# Nanobody swaps against a Deinococcus DUF190 domain-containing protein

Target, a DUF190 domain-containing protein from Deinococcus (possibly a single domain of it): MTWLDAVLLKVYLGATDHIHGESASDWLLQRAKAAGLRGATVTQGSLGFGPDGVLRRAALFHFAQNLPVIVELVDEAAAIDSFLSGVTPELPASTLITTQHVQTLQRTP

Starting nanobody, numbered sequentially rather than by an antibody scheme: DVQLVESGGGLVQAGGSLGLSCAASGTISGNKVVGWYRQAPGKQREMVATSYRVLGEEYADSAKGRFTISRDNAKNTVYLQMNSLKPEDTAVYYCNYEEVDPRLRKTDYWGQGTQVTVSS

Predicted complex (target, then binder):
Amino acid sequence: MTWLDAVLLKVYLGATDHIHGESASDWLLQRAKAAGLRGATVTQGSLGFGPDGVLRRAALFHFAQNLPVIVELVDEAAAIDSFLSGVTPELPASTLITTQHVQTLQRTP
Amino acid sequence: DVQLVESGGGLVQAGGSLGLSCAASGTISGNKVVGWYRQAPGKQREMVATSYRVLGEEYADSAKGRFTISRDNAKNTVYLQMNSLKPEDTAVYYCNYEEVDPRLRKTDYWGQGTQVTVSS
Repeated sequence: MTWLDAVLLKVYLGATDHIHGESASDWLLQRAKAAGLRGATVTQGSLGFGPDGVLRRAALFHFAQNLPVIVELVDEAAAIDSFLSGVTPELPASTLITTQHVQTLQRTP
Repeated sequence: DVQLVESGGGLVQAGGSLGLSCAASGTISGNKVVGWYRQAPGKQREMVATSYRVLGEEYADSAKGRFTISRDNAKNTVYLQMNSLKPEDTAVYYCNYEEVDPRLRKTDYWGQGTQVTVSS
């Protein structure tokens, strides 16, 4: 078993954000899959705010809400760097994007 | 094809400084990963410094705090400033440009190298 260095990329979006007519989270996920990144997960938050300061929450009533969404991606630094450099021009300038170093466990011989 | 030419190598006393440069013959947009590697006699080539497109810079432990990578995309040139040089820094230094496509992974371009010799 070997621990391998990797990068965790998080992109914070609203659930109703769109890129080229698609939901922004779906757009990002489809591009990550097409690029062959090792993993991607979309997580939906129940309450939060981003750089625009707008509080977003799940509705208890019939009002529509733009819930916070996090797209999480894991791969080697070079792959994340290339992916991120390709998608950032399509994202709003205020989009919150974070990275952190992680290690992934390689369990096979 | 990209052709890379390193320069700035030479003989320097321990504790001294050298600046290396690497000129590319084609247009190198700011969206390529660039780096410096070195190979000492009898050793494998090792990474010294890497400048990513958006993730910033990475240094080998042996280079941290002493070496600085930078680039001037307008001049298609990458630099390595080496300070506080030690005899163990003696090696041939190579610049590297990577075209990284997530689908294709990597296409590497290497220069011919420039010799750095650090005397005691």

All structures and binding changes described here are computed predictions, not measurements.

## Round 1: p.Tyr52Phe

The binder bearing p.Tyr52Phe is predicted to stick to the target less well than the starting design, our first reference. Tyr52, in the binder's CDR2, rests against Ala77 and Asp81 on a target helix. Phenylalanine keeps the ring and drops only the hydroxyl, yet the variant cannot be placed reliably on the target. The hydroxyl may suit the polar surroundings of Asp81, although no hydrogen bond from it is identified. Tyr52 stays.

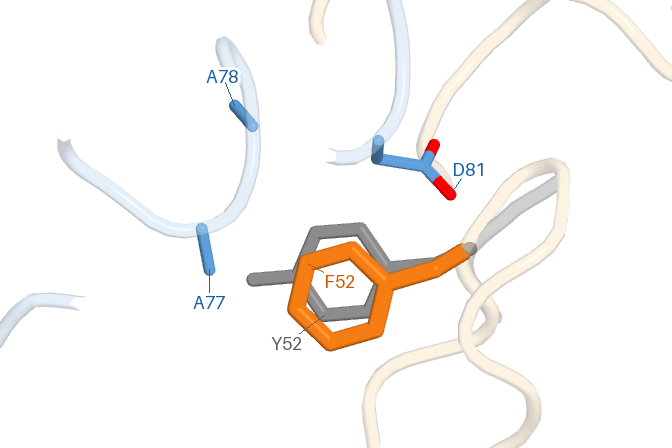
The p.Tyr52Phe swap beside target Ala77, Ala78 and Asp81, with the old side chain gray, the new one orange and target residues blue. Only one of the repeated predictions is pictured each time, with dashes for its possible hydrogen bonds; the text goes by what most predictions agree on, which may be fewer bonds.

## Round 2: p.Val33Ile + p.Leu104Gly

If p.Val33Ile + p.Leu104Gly is made, the binder is expected to bind the target better than the reference. In CDR1, Val33 only grazes target Asp81, whereas isoleucine, one carbon larger, packs against both Ala78 and Asp81. In CDR3, Leu104 has no lasting contact, but the glycine replacing it forms a main-chain hydrogen bond with the backbone of target Ala35. Binder Lys106 also gains a salt bridge to target Glu76.

Isoleucine plausibly fills a gap, while glycine may let the loop bend closer to the target. The swaps arrive together, so neither can take the credit alone. Both enter the new reference.

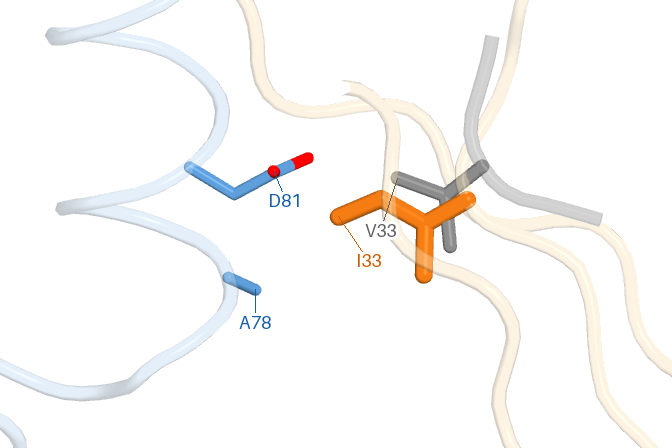
The p.Val33Ile swap with target Ala78 and Asp81.

## Round 3: p.Val54Leu

If p.Val54Leu were made, predicted binding would probably be severely compromised. Val54 in CDR2 makes a backbone hydrogen bond to target Asp81 and nestles against Asp81, Leu84 and Ser85. With leucine, no dependable arrangement of the complex emerges. Both side chains are hydrophobic, so shape is the likely issue: leucine is longer and branches farther from the backbone, which this spot may not accommodate. The reference keeps Val54.

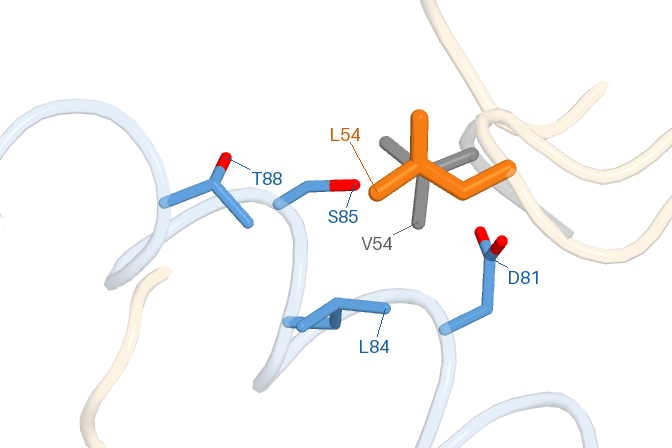
The p.Val54Leu swap with target Asp81, Leu84, Ser85 and Thr88.

## Round 4: p.Lys106Arg

The binder bearing p.Lys106Arg is predicted to stick about as well as the reference. Lys106 in CDR3 pairs with Glu76 in a target loop, and arginine forms the same salt bridge. The position seems to need a positive charge on a long side chain, with little preference between an amine and a guanidinium group. Lys106 is retained.

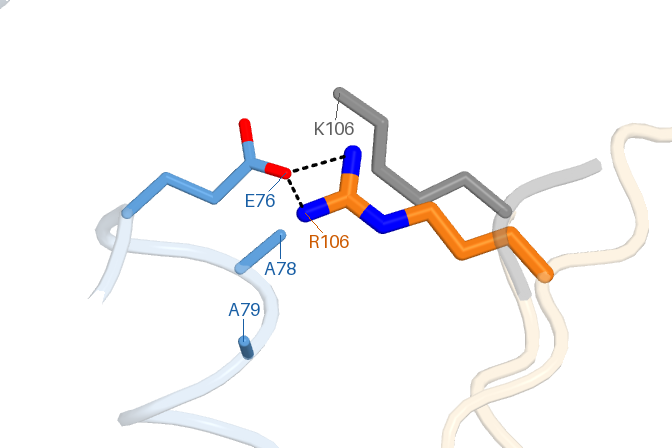
The p.Lys106Arg swap with target Glu76, Ala78 and Ala79.

## Round 5: p.Arg53Ile

If p.Arg53Ile is made, the model has the binder binding better than the reference. Arg53 in CDR2 lies against target Asp81 and Ser85, with a backbone hydrogen bond to the former and a side-chain hydrogen bond to the latter. Isoleucine preserves the packing and the backbone bond but gives up the bond to Ser85. Elsewhere, binder Val100 loses its packing on target Ala78 and its backbone bond to Ser82.

These losses do not explain a gain. Possibly a compact, branched side chain covers the same helix surface at less cost than immobilizing a flexible arginine. Ile53 joins the reference.

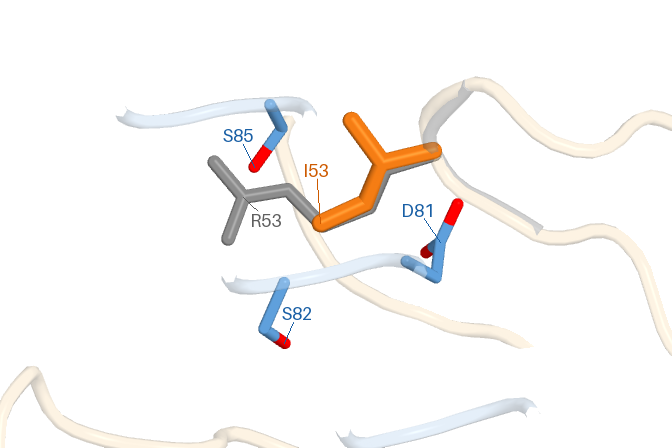
The p.Arg53Ile swap with target Asp81, Ser82 and Ser85.

## Round 6: p.Val100Ile

If p.Val100Ile were made, binding would probably be improved in the prediction. Val100 in CDR3 now leans only on target Ser82. Isoleucine keeps that contact, reaches Ala78 and restores the backbone hydrogen bond to Ser82. Alanine and serine are small, so the extra carbon probably helps span the shallow surface between them and steady the loop. Ile100 is carried forward.

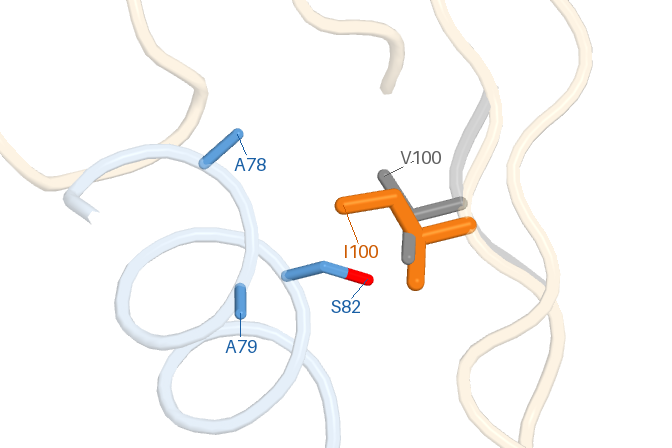
The p.Val100Ile swap with target Ala78, Ala79 and Ser82.

## Round 7: p.Pro102Tyr

The binder bearing p.Pro102Tyr is expected to hold the target about as well as the reference. Pro102 in CDR3 merely brushes target Ala34 and Ala35, and tyrosine does no more despite its size. The position appears to lie at the rim of the interface, where a ring finds room but nothing useful to cover. Pro102 remains.

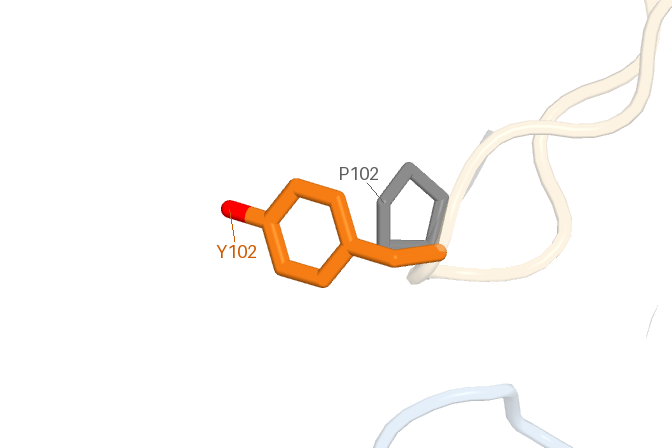
The p.Pro102Tyr swap, with no target residue near enough to be drawn.

## Round 8: p.Ile33Phe

If p.Ile33Phe is made, the binder is predicted to bind far worse than the reference. Ile33 fits against target Ala78 and Asp81, but phenylalanine leaves the binder without a trustworthy placement. Since valine hardly reaches the helix and isoleucine meets it, a rigid aromatic ring probably overfills the available space. The reference keeps Ile33.

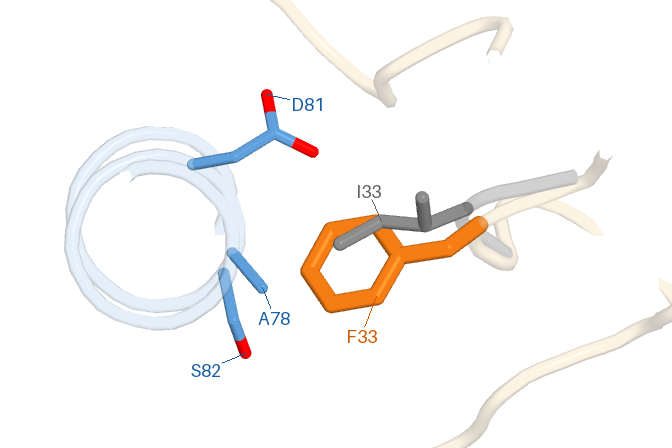
The p.Ile33Phe swap with target Ala78, Asp81 and Ser82.

## Round 9: p.Ile100Thr

If p.Ile100Thr were made, modelled binding would probably be compromised. Threonine still lies against target Ser82, but lacks isoleucine's contact with Ala78 and its backbone hydrogen bond to Ser82. This resembles the valine state before round 6. Threonine shares isoleucine's branching but is shorter and more polar, suggesting that nonpolar reach matters more than branching alone. Ile100 stays.

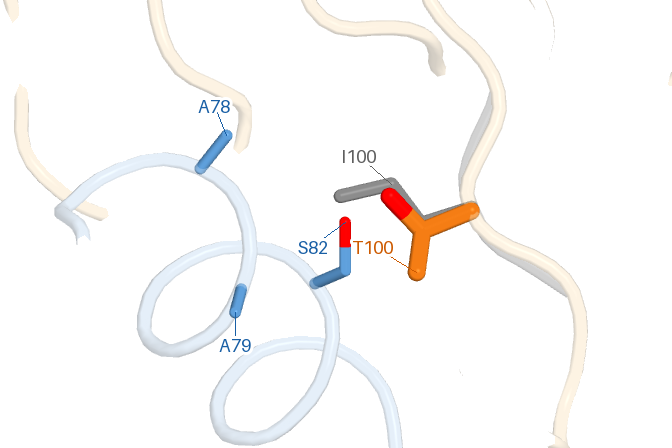
The p.Ile100Thr swap with target Ala78, Ala79 and Ser82.

## Round 10: p.Gly104Glu

The binder bearing p.Gly104Glu is predicted to stick much less well than the reference. Gly104's main-chain bond to target Ala35 disappears, and glutamate finds no stable contact in its place. The damage spreads along CDR3: binder Ile100 loses its backbone bond to target Ser82, and binder Lys106 its salt bridge to target Glu76. Glycine can adopt backbone angles that other residues resist, so adding a side chain may reshape the loop. Gly104 is retained.

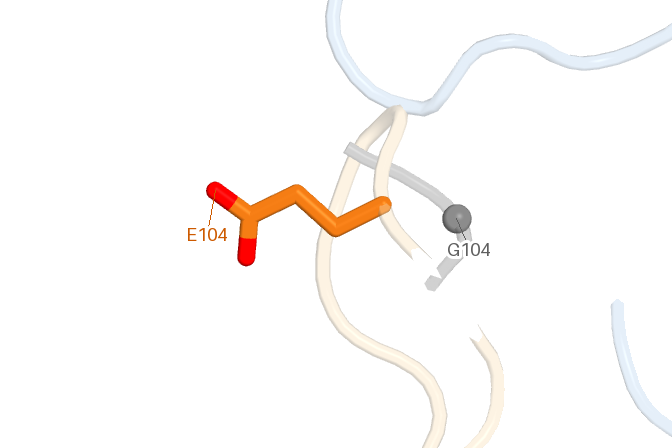
The p.Gly104Glu swap, with the old binder laid onto the new pose and no target residue close enough to be drawn.

## Round 11: p.Ile100Ala + p.Arg103Phe

If p.Ile100Ala + p.Arg103Phe is made, the binder is expected to bind far worse than the reference. Alanine at 100 only skims target Ser82, giving up the packing on Ala78 and the backbone hydrogen bond. At CDR3 position 103, arginine makes glancing contact with target Ala34, Ala35 and Gly36, while phenylalanine settles against Ala34.

Shortening residue 100 is a plausible cause, given the valine and threonine results. However, Phe103 is never tested alone, so its effect is unknown. Neither swap is kept.

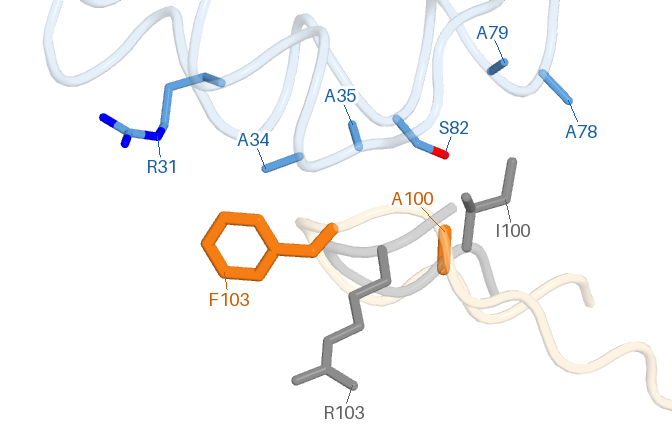
The p.Ile100Ala + p.Arg103Phe swaps with target Arg31, Ala34, Ala35, Ala78, Ala79 and Ser82.

## Round 12: p.Gly104Trp

If p.Gly104Trp were made, predicted binding would probably be badly compromised. Tryptophan makes no persistent contact, the main-chain bond to target Ala35 is lost, and binder Lys106 again parts from target Glu76. Leucine, glutamate and tryptophan differ widely in chemistry, yet all lack these interactions. The likely requirement is therefore glycine's small size or backbone freedom, rather than any particular charge or polarity. The reference keeps Gly104.

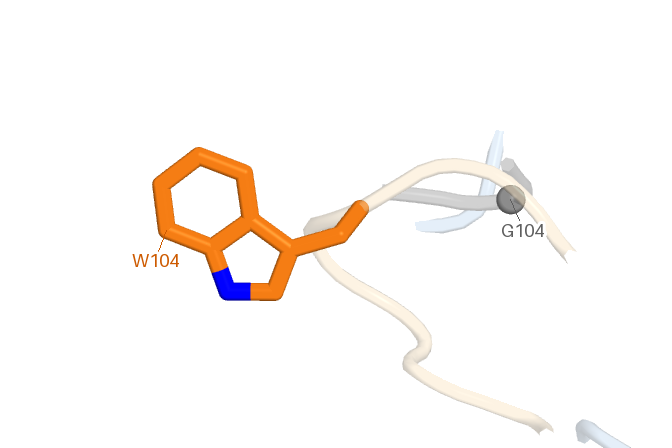
The p.Gly104Trp swap, shown with the old binder superposed on the new pose and no target residue within drawing range.

## Round 13: p.Glu98Met

The binder bearing p.Glu98Met is predicted to stick better than the reference. Glutamate and methionine at this CDR3 position both make only faint contact with target Ala78, so the contacts do not account for the gain. Removing a negative charge near a nonpolar alanine, on a face that also carries target Glu76 and Asp81, may help. Met98 becomes part of the reference.

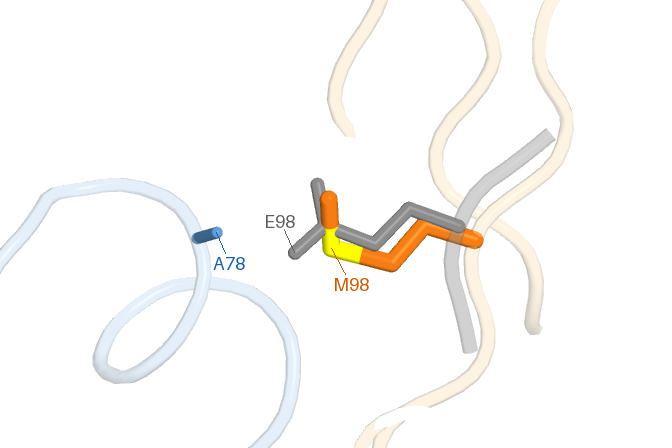
The p.Glu98Met swap with target Ala78.

## Round 14: p.Tyr52Lys

If p.Tyr52Lys is made, computed binding is far worse than for the reference. Tyr52 now covers target Ala77, Ala78 and Asp81, whereas the lysine variant yields no credible docked structure. Lysine could in principle pair with Asp81, but a thin, charged chain is probably a poor substitute for a broad ring lying over alanines. Tyr52 remains.

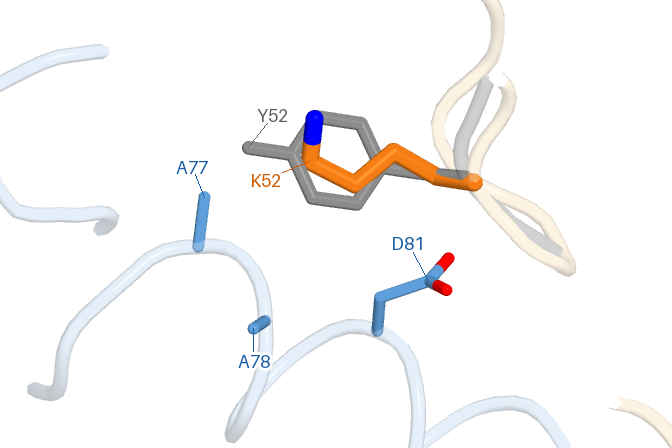
The p.Tyr52Lys swap with target Ala77, Ala78 and Asp81.

## Round 15: p.Tyr52Asn

If p.Tyr52Asn were made, binding would probably be sharply compromised, according to the model. Tyrosine's packing on target Ala77, Ala78 and Asp81 again gives way to an uncertain placement. Asparagine offers polarity without a ring, and phenylalanine in round 1 offers a ring without polarity. Together they suggest that the site favors tyrosine's combination of the two, and the reference keeps it.

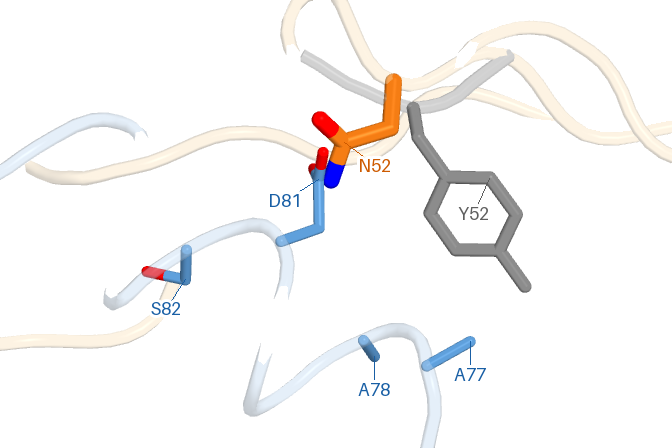
The p.Tyr52Asn swap with target Ala77, Ala78, Asp81 and Ser82, the variant laid onto the earlier design's pose.

## Round 16: p.Tyr52Met + p.Ile53His

The binder bearing p.Tyr52Met + p.Ile53His is predicted to stick far less well than the reference. Methionine retains tyrosine's contact with target Ala77 and Asp81 but misses Ala78. Histidine keeps the backbone bond to Asp81 and the contact with Ser85, but no longer packs against Asp81, and neither does binder Val54. CDR2 seems to loosen around that aspartate. The loss cannot be divided between the swaps, and neither is adopted.

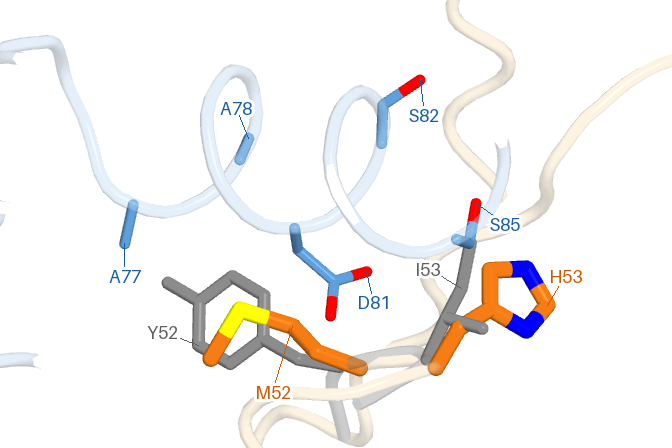
The p.Tyr52Met + p.Ile53His swaps with target Ala77, Ala78, Asp81, Ser82 and Ser85.

## The resulting design

The best design is the reference from round 13, carrying p.Val33Ile + p.Arg53Ile + p.Glu98Met + p.Val100Ile + p.Leu104Gly. It is predicted to bind far better than the starting nanobody, with moderate confidence in the modelled interface.

Its sequence: DVQLVESGGGLVQAGGSLGLSCAASGTISGNKIVGWYRQAPGKQREMVATSYIVLGEEYADSAKGRFTISRDNAKNTVYLQMNSLKPEDTAVYYCNYMEIDPRGRKTDYWGQGTQVTVSS

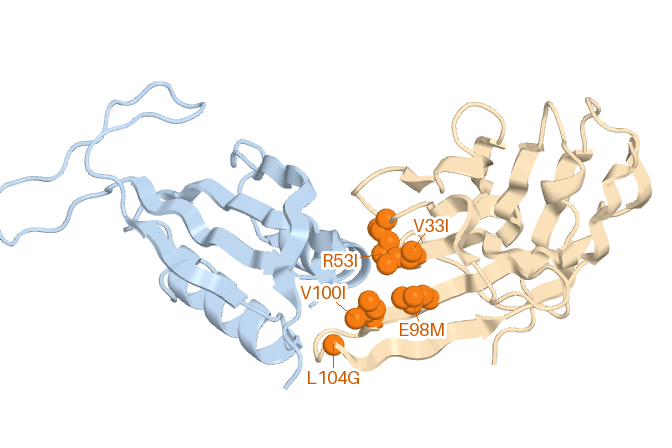
The whole final complex, with the target pale blue, the binder pale orange and side chains that differ from the start as orange spheres.

## What this target wants from a binder

The predictions favor close cover of the target helix from Ala77 to Ser85, centered on Asp81. Binder residues 53, 54 and 55 make backbone hydrogen bonds to that aspartate. Around it, tyrosine is preferred at binder position 52, isoleucine at 33 and 53, and valine at 54. Binder Leu55, which is never varied, also packs against target Ala77 and Asp81.

In the binder's CDR3, the predictions favor isoleucine at 100 to span target Ala78 and Ser82, and lysine or arginine at 106 to pair with target Glu76. Methionine is preferred to glutamate at 98, for reasons that remain unclear. Glycine is favored at 104, probably for the loop shape it permits, since its bond to target Ala35 is not among the final model's main contacts. Position 102 accepts proline or tyrosine.

The changes predicted to be worth avoiding in the binder are replacing Tyr52, enlarging Ile33 or Val54, shortening Ile100 and adding a side chain at 104. On this helix of mostly small residues, the right size of side chain appears to matter more than added hydrophobic bulk.